The binder covers a largely helical surface of its target, a bacterial cytoplasmic protein, where hydrophobic side chains lie among charged ones, many of them arginine and lysine. It is a minibinder of 89 residues, and its fourth helix supplies most of the starting contacts.

Target sequence: MKKRDSELFKPLVETSERYLRDYCDGKQDDDERAKIALRVLSLYRQILKVEKQREQIKAEWKKLITGVAELKKGAKKTPKKKQGKNLRKTQSRCS

Starting binder sequence: MSERAKRTFRQFFAGLGASPAQQSAMIAAFENEVRTDESDPETPEFGRQFRAALEAVAARDGDSLSRAELRQAIRDERALLREEGGLPQ

Predicted complex (target, then binder):
Amino acid sequence: MKKRDSELFKPLVETSERYLRDYCDGKQDDDERAKIALRVLSLYRQILKVEKQREQIKAEWKKLITGVAELKKGAKKTPKKKQGKNLRKTQSRCS
Amino acid sequence: MSERAKRTFRQFFAGLGASPAQQSAMIAAFENEVRTDESDPETPEFGRQFRAALEAVAARDGDSLSRAELRQAIRDERALLREEGGLPQ
């Protein structure tokens, strides 16, 4: 079973969040620890955003790669002139 | 991980009271997890993005915040993290 990097940080994030709650409530007053705990939360949030973005981009990329492979594999839609003259007329704008 | 990312990682854990041995164990666990699951094409790229995120956070100027600014930044970050689903509502 795979573990995402964000899962490795969860216990530290929970400890950090608890400390920060107490810090804002005045129960803790170590500014340096609060700064470090804040960085842990910021890092975790950025990791979650990157993981979500990568999963979505990866999924879209796989769809594009699969779709391109289907078009290339089956059709072999080379400029072989299935409609050669059509290809020339319409291909002038292909990108 | 880059040496800068390792320093950032150690700094985070040291600030929360983790011993140097705990810091090293967490770094080793992270590096081993990445190496163990190399069949996923996303994993090596994610590792690079994770290290870059560590370095970006380490470069933050949060160290210069006053206590009041720090409390506000904490509240803001907790709210953003809840939106990402990283904290209970």

All structures and binding effects here are model predictions, so experiments might show something different.

## Variant 1: position 62

Glutamate goes in place of Gly62, a binder loop residue that only grazes target Lys35. The substitution is predicted to be neutral. Glu62 forms a salt bridge with target Arg39 and meets target Leu38, but the binder shifts with no net gain, and the starting design stays.

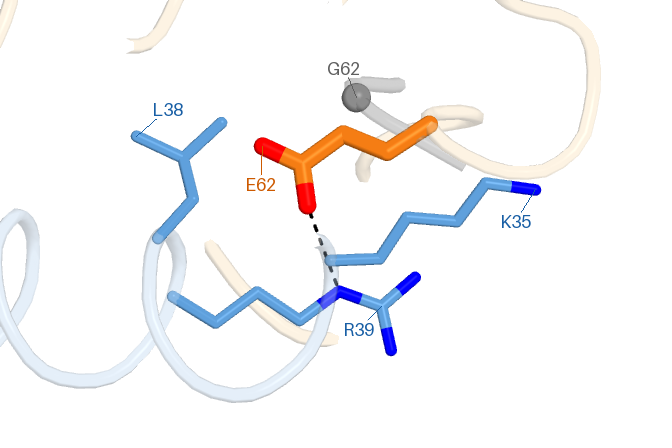
Glutamate (orange) in place of Gly62 (gray), with target Lys35, Leu38 and Arg39 in blue. Only one of the repeated predictions is pictured each time, with dashes for its possible hydrogen bonds; the text counts only contacts that most of the models share.

## Variant 2: position 46

Helix 3 takes leucine in place of Phe46, which rests against target Asp5. This is expected to make little difference and is not kept. The binder repositions, with Leu46 against target Arg54; its Met26 gains target Phe9, while its Glu33 nears the like-charged target Asp5. These effects may cancel.

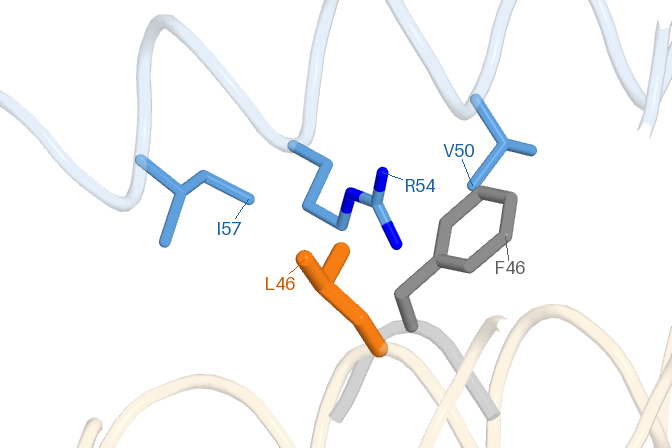
Leucine in place of Phe46, the old binder overlaid on the new pose, with target Val50, Arg54 and Ile57.

## Variant 3: position 12

Threonine goes in place of Phe12, a helix 1 residue with no stable target contact. The change is predicted to be beneficial, giving a new best design so far. Thr12 packs against and hydrogen-bonds to target Arg39. As the binder shifts, its Thr8, Phe9 and Phe13 reach target Arg39, Leu43 and Phe9, respectively. The smaller side chain may let helix 1 settle onto the target.

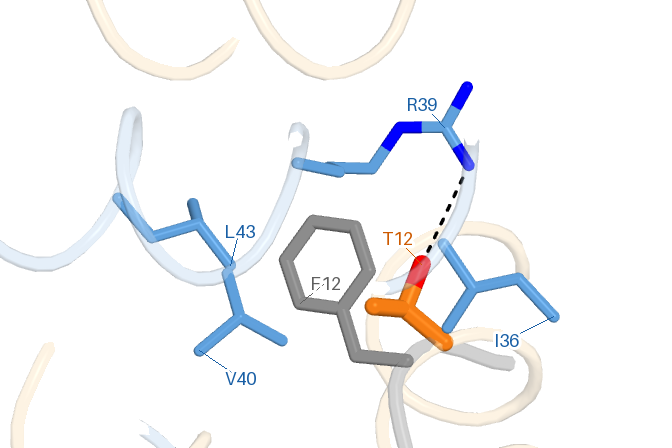
Threonine in place of Phe12, with target Ile36, Arg39, Val40 and Leu43.

## Variant 4: position 12

This variant has leucine in place of Thr12, the hydrogen-bond partner of target Arg39. The predicted effect is neutral, so threonine stays. Leu12 lies against target Ile36 and Arg39 without that bond, suggesting that fit matters more here than polarity.

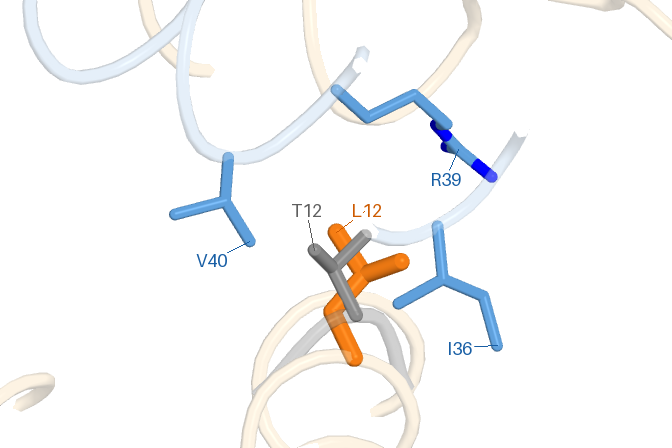
Leucine in place of Thr12, with target Ile36, Arg39 and Val40.

## Variant 5: position 70

Helix 4 receives tryptophan in place of Leu70, which nestles against target Tyr23 and Lys35. This is expected to hurt badly. No reliable arrangement of the complex emerges, so new contacts cannot be described; the large indole ring is probably too bulky for the site.

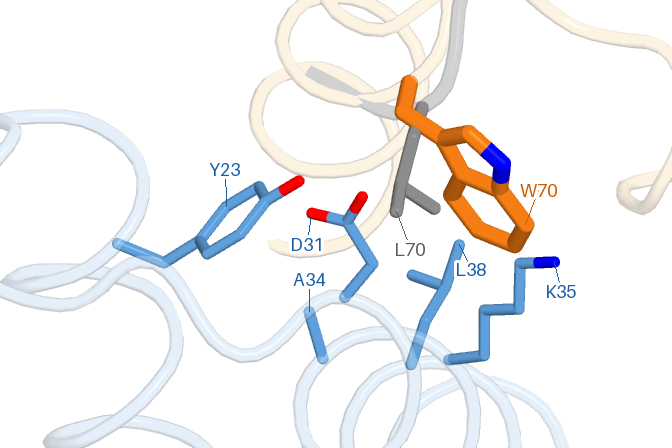
Tryptophan in place of Leu70, with target Tyr23, Ala34, Lys35 and Leu38.

## Variant 6: position 50

Tyrosine goes in place of Phe50, whose ring extends from helix 3 to target Gln46, Ile47 and Val50. It is predicted to be neutral and is not carried forward. Tyr50 retains the two hydrophobic partners, so the ring seems to do the work, with little contribution from the added hydroxyl.

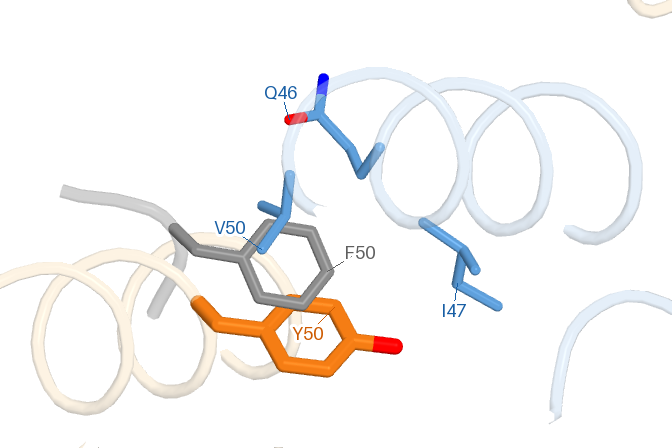
Tyrosine in place of Phe50, with target Gln46, Ile47 and Val50.

## Variant 7: position 67

Here helix 4 has isoleucine in place of Arg67, which forms a salt bridge with target Asp31 and a hydrogen bond to the backbone of target Asp29. The substitution is predicted to be deleterious. Ile67 only brushes target Tyr23 and Asp31, and binder Arg71 loses target Tyr23 and Cys24. This acidic patch likely needs arginine's reach and positive charge.

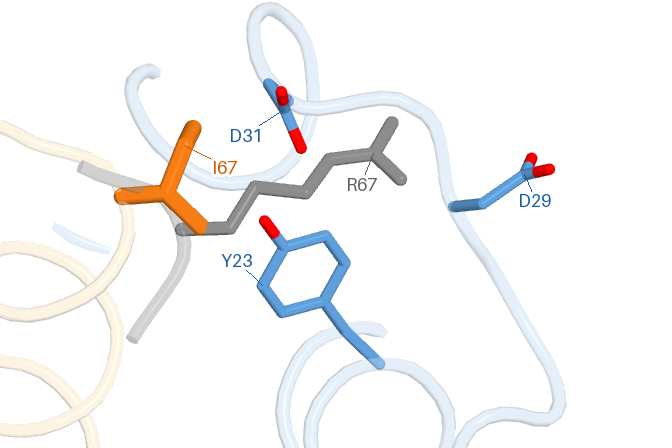
Isoleucine in place of Arg67, with target Tyr23, Asp29 and Asp31.

## Variant 8: position 70

Phenylalanine in place of Leu70 changes the side chain facing target Tyr23 and Lys35. The predicted effect is strongly deleterious, and the binder cannot be placed with confidence. Hydrophobicity alone appears insufficient: a rigid, flat ring may not fit where branched leucine does.

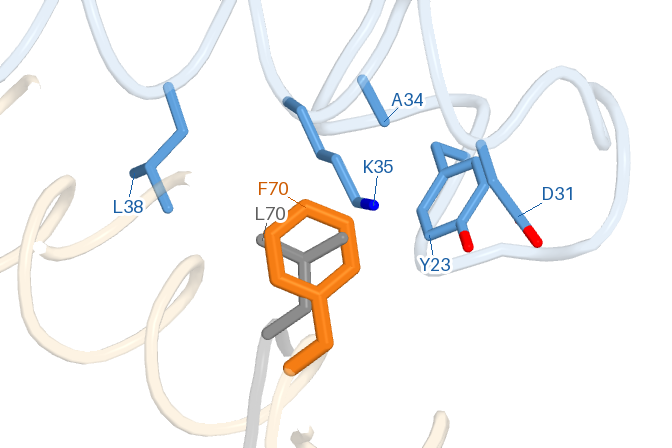
Phenylalanine in place of Leu70, with target Tyr23, Ala34, Lys35 and Leu38.

## Variant 9: position 81

Further along helix 4, tyrosine goes in place of Leu81, which sits against target Leu41, Tyr44 and Arg45. This is expected to hurt. Tyr81 reaches target Val13 and Glu17 but leaves Arg45, while binder Thr8 and Thr12 lose their packing against target Arg39. Accommodating the larger ring may cost more than its new contacts return.

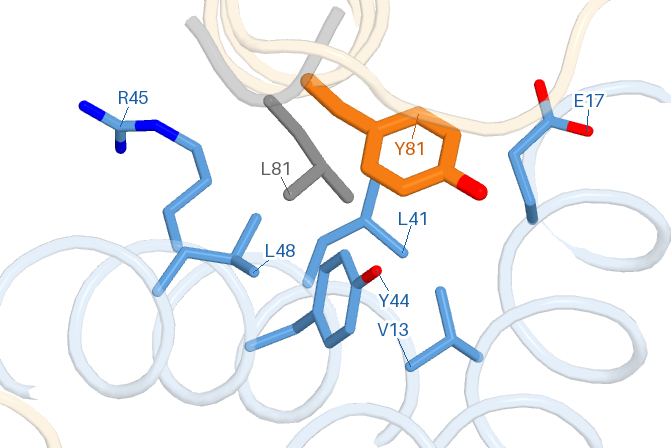
Tyrosine in place of Leu81, with target Val13, Glu17, Leu41, Tyr44 and Arg45.

## Variant 10: position 29

Helix 2 takes arginine in place of Ala29, which lightly contacts target Asp5 and Leu8. Little change is predicted, and alanine stays. Arg29 forms a salt bridge with the aspartate and leans on the leucine, but binder Arg60 now approaches target Arg45, a repulsion that could offset the gain.

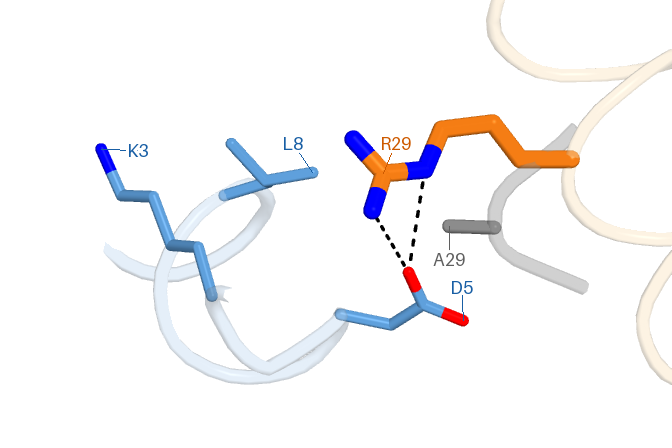
Arginine in place of Ala29, with target Lys3, Asp5 and Leu8.

## Variant 11: position 77

Tyrosine goes in place of Glu77 on helix 4. The glutamate lies against target Leu38 and Leu41, hydrogen-bonds to target Ser42 and forms a salt bridge with target Arg45. The change is expected to hurt severely and yields no trustworthy pose. Lost charge pairing and added bulk are both plausible causes.

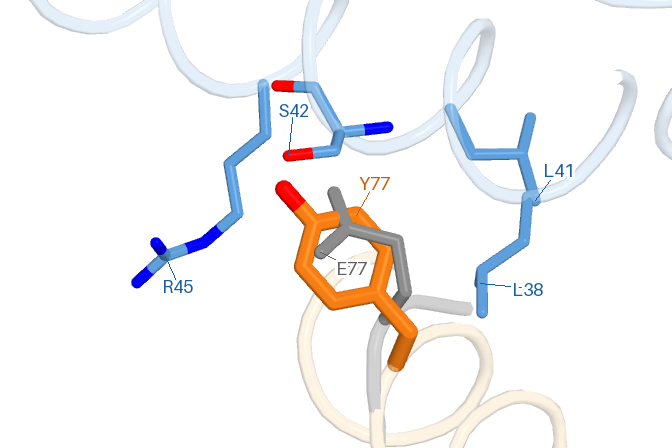
Tyrosine in place of Glu77, with target Leu38, Leu41, Ser42 and Arg45.

## Variant 12: position 70

Glutamate in place of Leu70 puts an acid at the position that contacts target Tyr23 and Lys35. It is predicted to be highly deleterious, leaving the bound arrangement uncertain. Despite the nearby lysine, the site probably needs nonpolar packing. Together with the aromatic variants, this suggests that both leucine's shape and its hydrophobicity count.

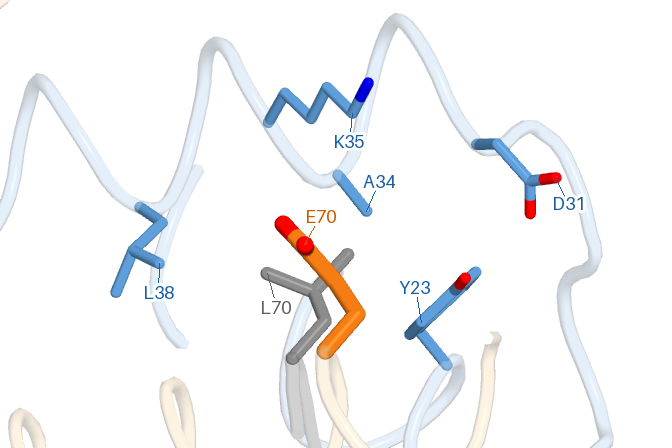
Glutamate in place of Leu70, with target Tyr23, Asp31, Lys35 and Leu38.

## Variant 13: position 81

This variant has proline in place of Leu81, the partner of target Leu41, Tyr44 and Arg45. A deleterious effect is predicted. Pro81 makes no lasting target contact, and binder Glu77 and Glu84 stop packing against target Arg45. Proline is short and lacks a backbone amide hydrogen, so it may both vacate the site and distort helix 4.

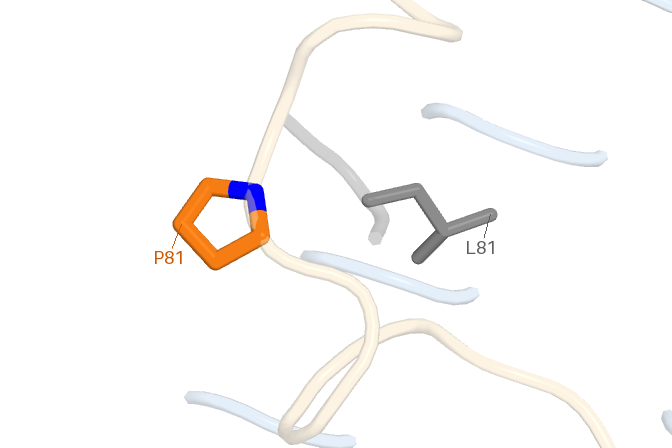
Proline in place of Leu81, with the old binder superimposed on the new pose.

## Variant 14: position 8

Helix 1 receives glutamate in place of Thr8, which touches target Arg39. This is expected to hurt. Glu8 forms no persistent contact with the arginine, and the binder shifts, breaking the packing of its Thr12, Leu16 and Phe30 against target Arg39, Val40 and Phe9, respectively. Compact threonine may suit this spot better than a longer, charged side chain.

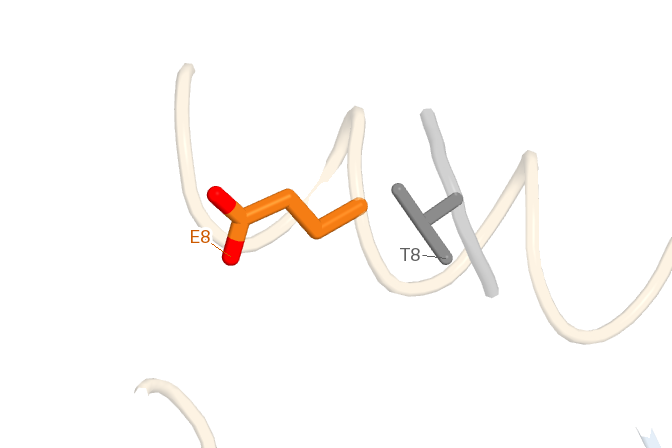
Glutamate in place of Thr8, with the old binder overlaid on the new pose.

## Variant 15: position 39

Isoleucine goes in place of Ser39, a helix 2 residue without a consistent target partner. The substitution is predicted to be deleterious. Ile39 finds no partner either, yet the binder moves and its helix 1 loses packing against target Arg39 and Leu43. The local contacts do not explain why.

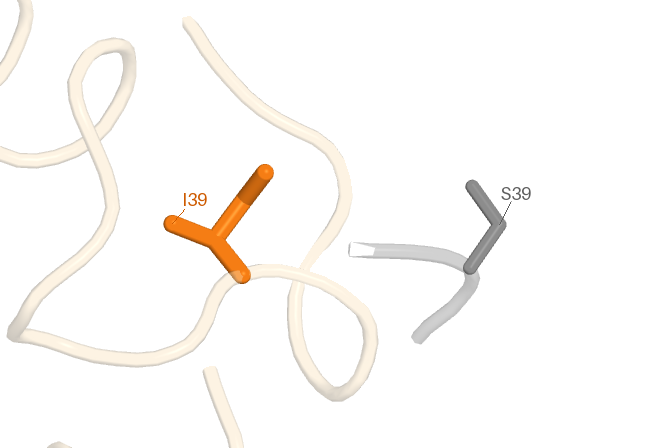
Isoleucine in place of Ser39, with the old binder aligned to the new pose.

## Variant 16: position 37

Leucine goes in place of Asp37, another helix 2 residue without a consistent target partner. It is predicted to be strongly beneficial and joins Thr12 in the best design so far. Leu37 packs against target Val50 and Arg54. It probably covers the valine and the nonpolar stem of the arginine in a way that short, charged aspartate cannot.

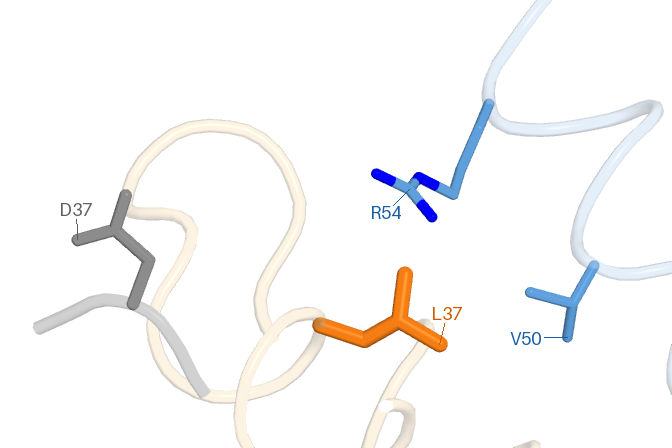
Leucine in place of Asp37, the old binder overlaid on the new pose, with target Val50 and Arg54.

## Variant 17: position 46

Helix 3 again takes leucine in place of Phe46, which in the best design so far contacts target Gln53 and Ile57. This time the substitution is expected to help, and it is kept. Leu46 retains both partners and adds target Val50 and Arg54. Binder Asp40 and Glu42 gain salt bridges to target Lys58, although binder Glu33 and Glu84 lose theirs elsewhere. The contrast with variant 2 suggests that the benefit depends on the setting created by Thr12, Leu37 or both.

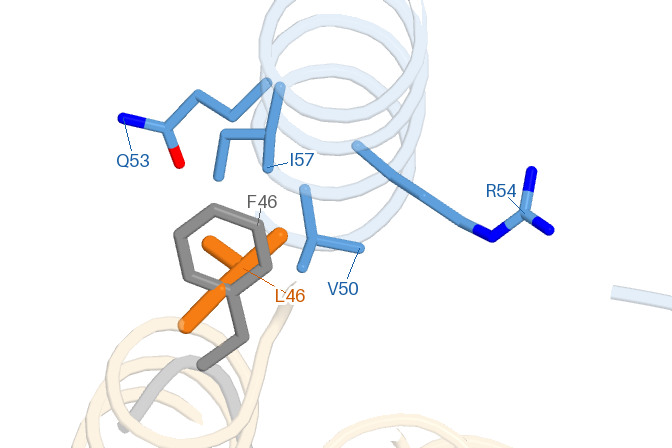
Leucine in place of Phe46, with target Val50, Gln53, Arg54 and Ile57.

## The final design

The best design overall carries Thr12, Leu37 and Leu46. It is predicted to be far better than the start, with a confidently modelled interface.

Final binder sequence: MSERAKRTFRQTFAGLGASPAQQSAMIAAFENEVRTLESDPETPELGRQFRAALEAVAARDGDSLSRAELRQAIRDERALLREEGGLPQ

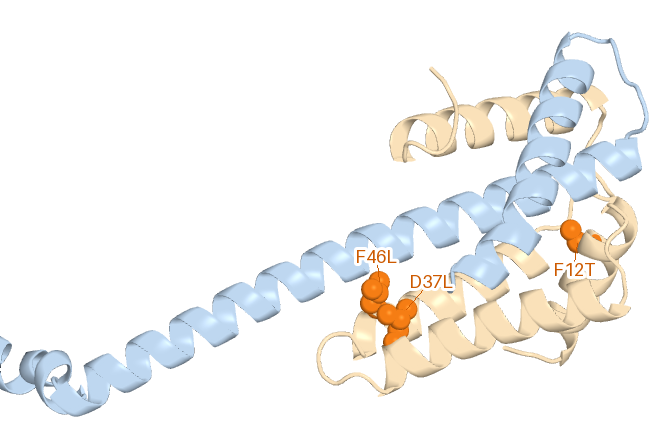
The final complex, with the target in pale blue, the binder in pale orange and the side chains that differ from the start as orange spheres.

## What the target wants

The predictions favor a binder anchored by helix 4, with leucine at 70 against target Tyr23 and Lys35, and leucine at 81 against target Leu41, Tyr44 and Arg45. Complementary charges accompany them: binder Arg67 pairs with target Asp31, and binder Glu77 with target Arg45.

Beyond that helix, they favor threonine or leucine at binder position 12 beside target Arg39, and leucines at 37 and 46 together over target Val50 and Arg54. Phenylalanine and tyrosine serve about equally at binder position 50.

They disfavor aromatic rings or glutamate at binder position 70 and tyrosine at 77 most strongly, followed by tyrosine or proline at 81, isoleucine at 67 or 39, and glutamate at 8. New salt bridges from binder positions 29 and 62 bring no predicted gain. The favored approach is to preserve the charge pairs at 67 and 77 while extending close packing with side chains of moderate size.